A site that mixes prolines, tryptophans and aliphatic side chains with acidic and polar groups poses a chemical problem: a binder must cover the nonpolar surface without burying polar atoms that have no partner. Here the site spans strands, loops and helices of a DUF2255 family protein from Actinomycetes, and the binder is a 124-residue nanobody, numbered sequentially rather than by an antibody scheme. All structures and effects on binding are computational judgments, not measurements.

Target sequence: MPMAAWNEEELARIDAADEVTLESERLDGSLRVPVPMWAVSAGGRAYVRAINGRISPWFRGVQSRNQGRVTATGFGTDVAFHDAEPAEQALVDDAYRAKYGHHDHLGMVLTEQARQATLRLTPR

Starting nanobody: QVQLVESGGGLVQAGDSLRLACAASGIDFSMYVMGWFRQAPGKEREYIARILGSNRSAYYADSVKGRYTISRDNAKNTAYLQMNSLKPEDTANYYCAAQSFLFFDGDPEDYNYWGQGTQVTVSS

Structure prediction before any mutation:
């Protein structure tokens, strides 16, 4: 199926939200427990990272189907998840620095562990 | 030093309502997921409800859905549990719990801080 691109309003709402809520789908399509997290946009795309890396329960949950739902203030939408490529990481790092640069925990999303657990979100 | 202090428990009759409060200190409250749990004598601790920090989304266990409402007042660093239509089966020690949303991993038992509990007893 063709993937829809994010529109400017959707990306702006993601950027304005301090946190988003992510729900991954189980194999039967039901949603897992909602997990709040930071999210950024960069290059017309949206990203999240797991600070505990690829072994984190929510990240492993995503990997079972790579589909789910993301909710930010004022909107929610179904998404597909993709592992971000190494070439995307510098742009994603800069987006986290720009959005959360004053936060004491910024360093946790800029580790190699977190980079290896970076997901690009696409609307479906 | 982090402290969570529950209050509002007591002895009530079936059909009554109670409102529990959880006063938090020593944390940046708006960055924390707050949860309520209960433990009846001889039973394992049961998850009841949780509420996210910034968007205040609330989630409930099936056993209390429709009868309980979780809320929070971030200016007062306090979470609340409104319990309506109480039944003798709701008799338990009620605990609040807190976890930073950055470390919340989707496990409903994954809370770093716990209160000492407040007793609710519902007589028939």
């Amino acid at each position: 199926m063709p993937m829809a691109a994010w529109n400017e309003e959707e990306l702006a709402r993601i950027d304005a939200a301090d946190e988003v809520t992510l729900e991954s789908e189980r194999l039967d399509g039901s949603l897992r427990v909602p997990v709040p997290m930071w999210a950024v946009s960069a290059g017309g795309r949206a990203y999240v990272r797991a600070i505990n890396g690829r072994i984190s329960p929510w990240f492993r949950g995503v990997q079972s189907r790579n589909q789910g739902r993301v909710t930010a203030t004022g909107f929610g939408t179904d998404v597909a998840f993709h592992d971000a490529e190494p070439a995307e990481q510098a742009l994603v790092d800069d987006a986290y620095r720009a959005k959360y640069g004053h936060h004491d925990h910024l360093g946790m999303v800029l580790t190699e562990q977190a980079r290896q657990a970076t997901l690009r979100l696409t609307p479906r | 030093q982090v402290q969570l202090v529950e209050s509002g428990g007591g002895l009530v009759q079936a059909g009554d309502s109670l409102r529990l409060a959880c006063a938090a200190s020593g944390i940046d409250f708006s960055m924390y997921v707050m949860g309520w749990f209960r433990q009846a004598p001889g039973k394992e601790r049961e998850y009841i409800a949780r509420i996210l920090g910034s968007n205040r989304s609330a989630y409930y266990a099936d056993s209390v859905k429709g009868r309980y409402t979780i809320s929070r007042d971030n200016a007062k660093n306090t979470a609340y549990l409104q319990m309506n239509s109480l039944k003798p089966e709701d008799t338990a020690n009620y605990y609040c719990a807190a976890q930073s949303f950055l470390f919340f991993d989707g496990d409903p038992e994954d809370y770093n801080y716990w209160g000492q509990g407040t007793q609710v007893t519902v007589s028939s």

Each variant is built on and compared with the reference, the best design so far. The first carries F101M in CDR3, where phenylalanine rests against target E19, P36, M37 and W38. Predicted affinity turns out essentially unchanged, so the starting design remains the reference. Methionine reaches the same residues, and binder D105 gains a hydrogen bond to target N52. A flexible nonpolar chain can apparently stand in for the ring.

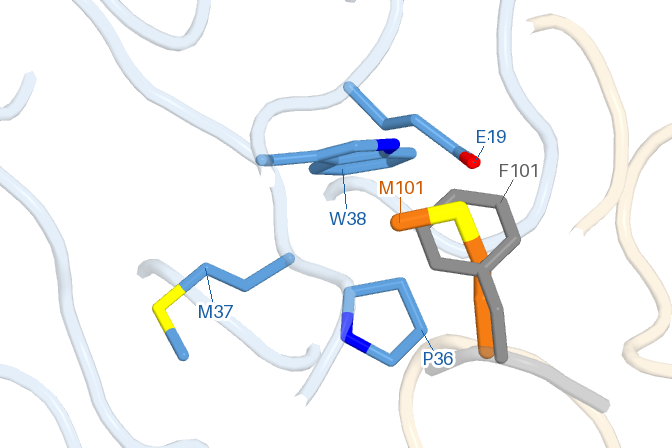
F101M beside target E19, P36, M37 and W38, with the old side chain gray, the new one orange and target residues blue. In every panel, a dashed line is a polar contact in that particular model; the text counts only contacts that most of the models share.

N55Y+F103Y replaces a CDR2 asparagine hydrogen-bonded to target T21 and a CDR3 phenylalanine lying against target I51 and M108. In this variant, modelled binding is weaker than in the reference. The nanobody cannot be placed reliably, so no contacts explain the loss.

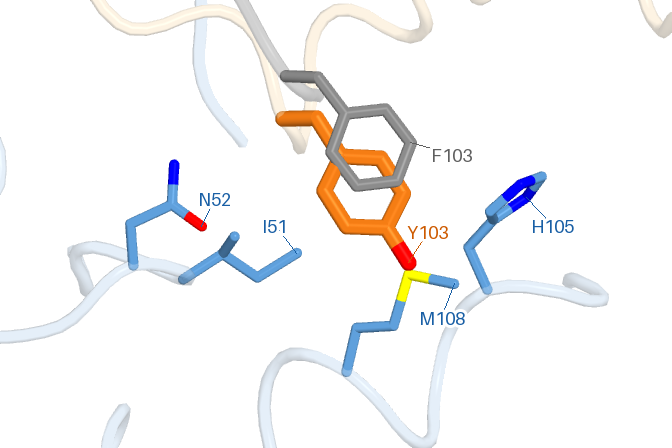
F103Y with target I51, N52, H105 and M108.

S100F changes a CDR3 serine that has no persistent contact with the target. The substitution is predicted to benefit binding, and the variant becomes the reference. Phenylalanine meets target H103 and H105, while binder D105 gains a hydrogen bond to target N52. The ring probably helps by covering histidine surface that serine is too short to reach.

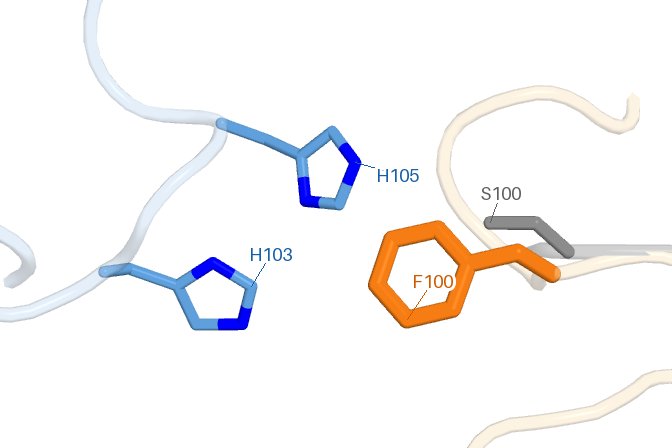
S100F with target H103 and H105.

D105Q+G106N alters adjacent CDR3 residues. The aspartate hydrogen-bonds to target N52, leans on P57 and pairs backbone to backbone with W58; the glycine grazes target V33 and V35. This variant is dropped, with far worse predicted binding. No dependable arrangement of the complex emerges. The loop may need glycine's small size or backbone freedom, although the two substitutions cannot be separated.

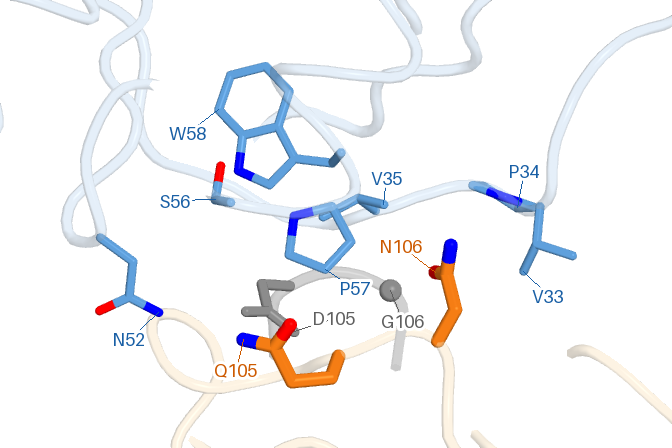
D105Q+G106N with target V33, V35, N52, P57 and W58.

Y59H+D105L replaces the same aspartate along with a CDR2 tyrosine that sits against target P34. Following these substitutions, the nanobody is expected to bind much more weakly. Its position on the target is uncertain. Poorer coverage of the proline or loss of aspartate's polar contact could contribute.

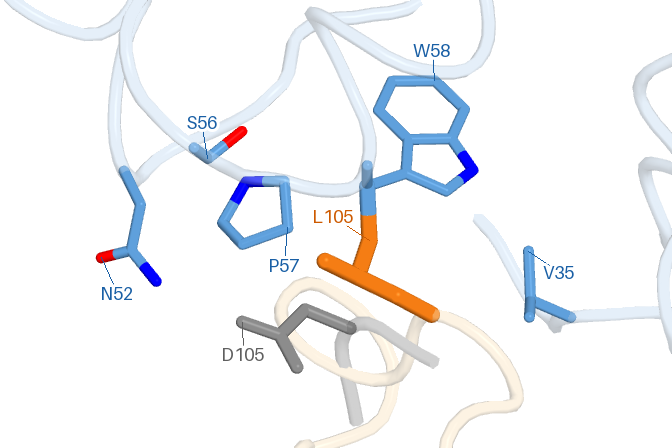
D105L with target V35, N52, S56, P57 and W58.

L52K+F101V changes the CDR2 leucine touching target P36 and the phenylalanine spanning target E19, P36, M37 and W38. Computed affinity turns out far lower, and the model settles on no trustworthy binding mode. Adding a charge while shortening a hydrophobic side chain plausibly disrupts packing around the proline.

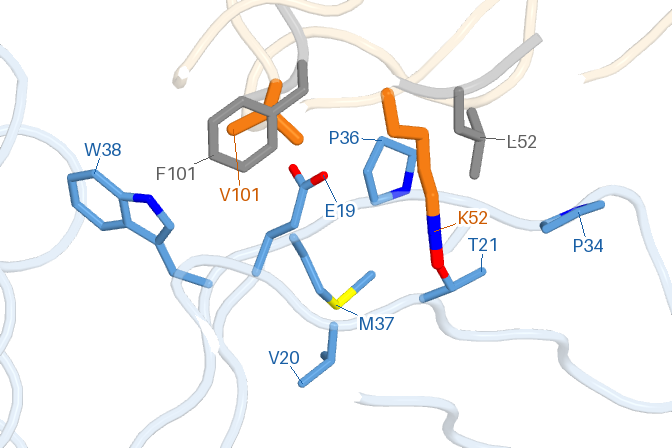
L52K+F101V with target E19, T21, P34, P36, M37 and W38.

N55S shortens an asparagine that only brushes target T21 in the current reference. Predicted binding is about as strong as in the reference, which is retained. Serine makes a glancing contact with target E19, so one marginal interaction seems to replace another.

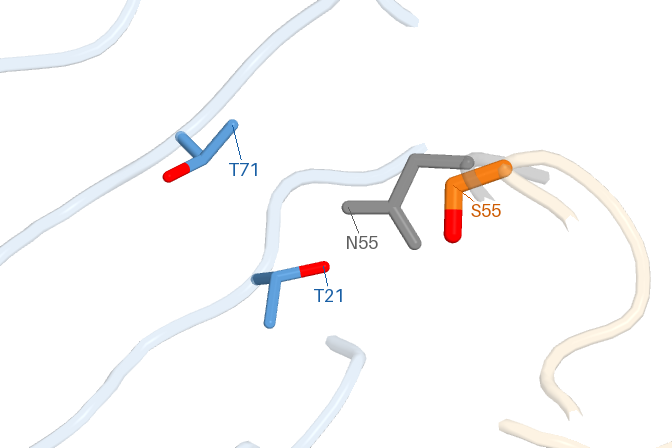
N55S with target T21 and T71.

V33I+L52F enlarges two binder residues at target P36: the CDR1 valine skims it, and the CDR2 leucine rests on it. The pair is predicted to be beneficial and is carried forward. Isoleucine now presses against target P36, and phenylalanine extends across T21, P34 and P36, although binder S54 loses its packing against target E19. Fuller coverage of the prolines, whose rings suit aromatic and aliphatic partners, likely accounts for the joint gain.

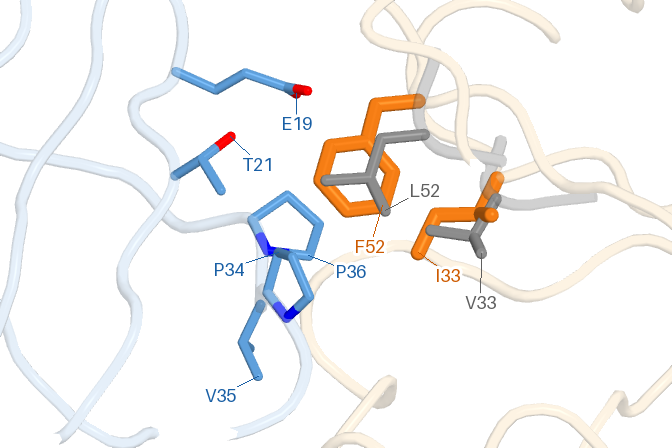
V33I+L52F with target E19, T21, P34, V35 and P36.

I33V+F103L reverts the isoleucine beside target P36 and replaces the ring contacting target I51 and M108. The variant brings no clear gain or loss in predicted binding and is not adopted. Valine again only skims target P36, leucine keeps I51 but loses M108, and binder S54 gains a hydrogen bond to target E19. Unless these effects offset each other, the ring at binder position 103 is dispensable and L52F supplies much of the preceding gain.

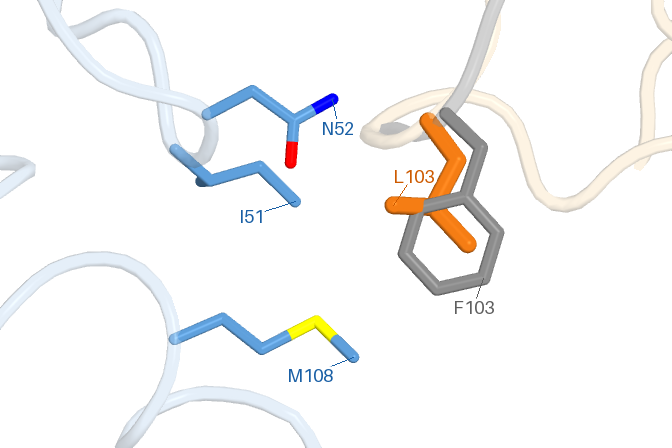
F103L with target I51, N52 and M108.

S54Y+G106I adds bulk at two positions of light contact, the serine near target D18 and E19 and the glycine near target V33 and V35. Following this change, the nanobody is predicted to bind far more weakly. Tyrosine lies against target D18 and E19, isoleucine meets target I51 and N52, and binder D105 gains packing and a hydrogen bond with target W58. However, binder I33 loses target P36, and binder F52 loses target T21 and P34. The added contacts seem to come at the cost of a good fit over the prolines.

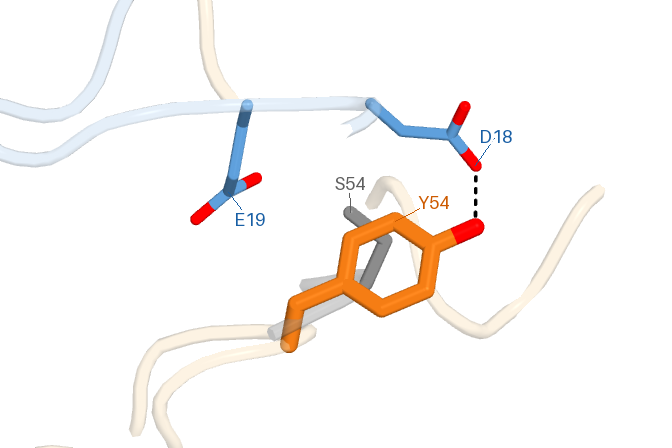
S54Y with target D18 and E19.

Y59F+F104R removes the hydroxyl from the tyrosine on target P34 and replaces the CDR3 ring covering target V35 and P36. Predicted affinity turns out much lower, with no reliable placement of the nanobody. Putting a charge on nonpolar surface is the more drastic change and a plausible cause, but neither substitution is examined alone.

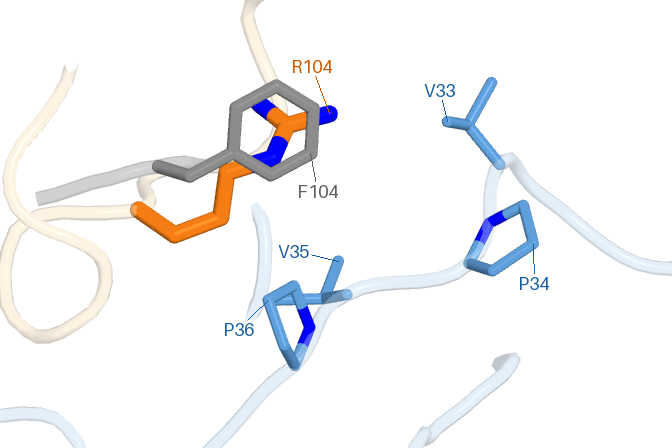
F104R with target V33, P34, V35 and P36.

S54Y+N55K replaces the serine near target D18 and E19 together with the asparagine, which in this reference contacts target E19 and hydrogen-bonds to T21. Modelled binding is weaker than in the reference. Tyrosine touches target D18, while lysine contacts and hydrogen-bonds to target T73 instead of pairing with the acidic loop. Both variants containing S54Y fare worse, which suggests, without proving, that bulk is unwelcome there.

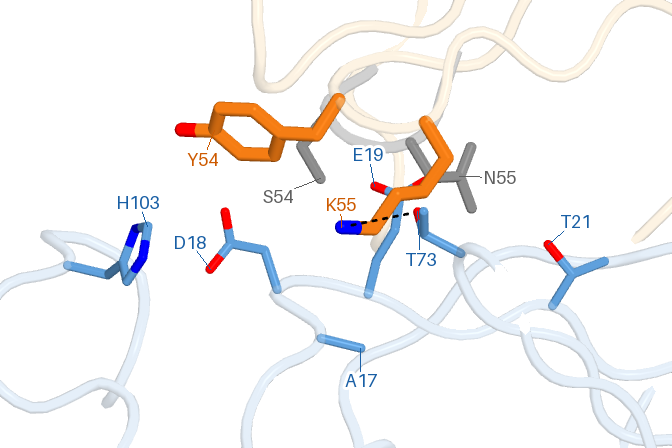
S54Y+N55K with target D18, E19, T21 and T73.

F101M+F103S replaces two CDR3 rings, the first now against target P36, M37 and W38 and the second against target I51 and M108. The combination is computed to benefit binding and becomes the reference. Methionine keeps its predecessor's partners and adds target E19, whereas serine scarcely reaches target I51 and N52. Binder M31 gains contact with target W38 and H105, and binder N55 gains a backbone hydrogen bond to target E19, though binder D105 loses a hydrogen bond to target S56. Since F101M alone is neutral in the starting design, the smaller residue at 103 may let neighboring loops settle closer, but the differing backgrounds leave the credit uncertain.

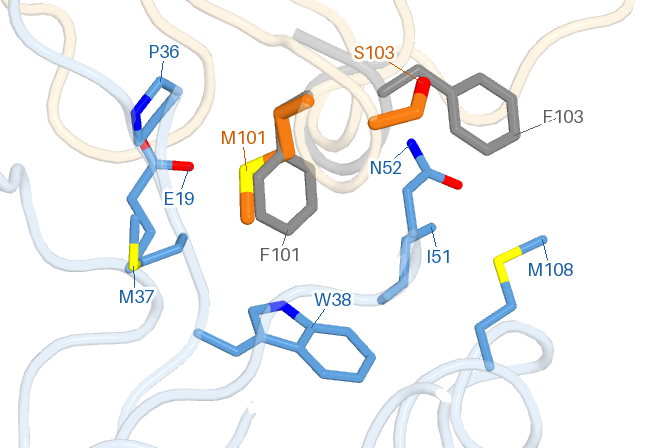
F101M+F103S with target E19, P36, M37, W38, I51, N52 and M108.

D105R reverses the charge of an aspartate that now rests on target P57. The variant is dropped, as it is expected to bind worse. Arginine retains the proline contact, but the hydrogen bond from binder S54 to target D18 disappears, as does the backbone hydrogen bond between binder N55 and target E19. The long cationic side chain may shift the nanobody enough to loosen CDR2.

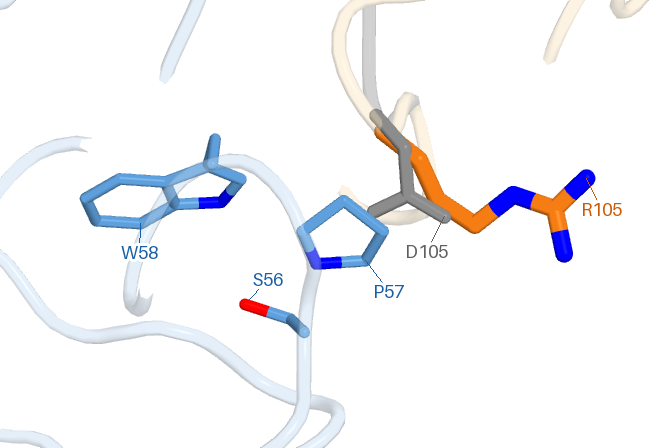
D105R with target S56, P57 and W58.

N55G+D105I replaces the asparagine hydrogen-bonded to target E19 and T21 and the aspartate on target P57. Following these substitutions, the nanobody is predicted to bind about as strongly as before, and the reference stands. Glycine has no lasting contact, while isoleucine covers target P57 and W58. Binder D28 gains packing against target H105, as does binder F52 against target V35. Binder S54 trades its hydrogen bond to target D18 for a backbone one to E19, and binder M101 loses target M37 and W38. Gains and losses appear to cancel.

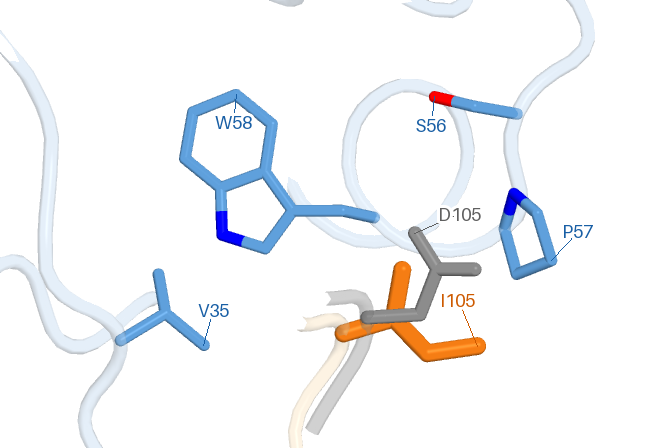
D105I with target V35, S56, P57 and W58.

The best design overall carries V33I+L52F+S100F+F101M+F103S. Its interface is modelled with confidence, and its predicted binding is far better than that of the starting nanobody.

Final sequence: QVQLVESGGGLVQAGDSLRLACAASGIDFSMYIMGWFRQAPGKEREYIARIFGSNRSAYYADSVKGRYTISRDNAKNTAYLQMNSLKPEDTANYYCAAQFMLSFDGDPEDYNYWGQGTQVTVSS

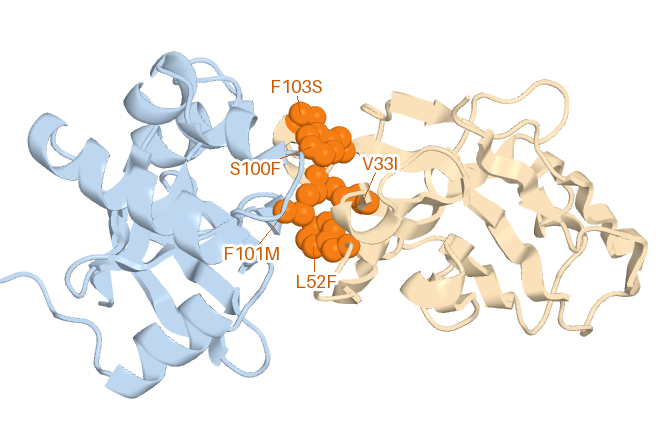
The final complex, with the target pale blue, the binder pale orange and side chains that differ from the start shown as orange spheres.

The predictions favor a binder that covers target P34, V35 and P36 with nonpolar surface, supplied here by aromatic F52, Y59 and F104 and aliphatic I33. They also favor an aromatic ring at binder position 100 against target H105, and methionine or phenylalanine at 101 across target P36, M37 and W38. Binder M31 and L102 add packing around target W38, and binder position 103 can be small, at least alongside M101.

At the polar margin, binder S54 and N55 offer compact hydrogen-bonding groups to target D18, E19 and T21, although N55 appears replaceable. Binder position 105 accepts aspartate, or isoleucine when paired with N55G, but arginine is disfavored. On the less certain evidence of paired substitutions, the predictions also discourage positive charge at binder positions 52 and 104 and added bulk at 54 and 106.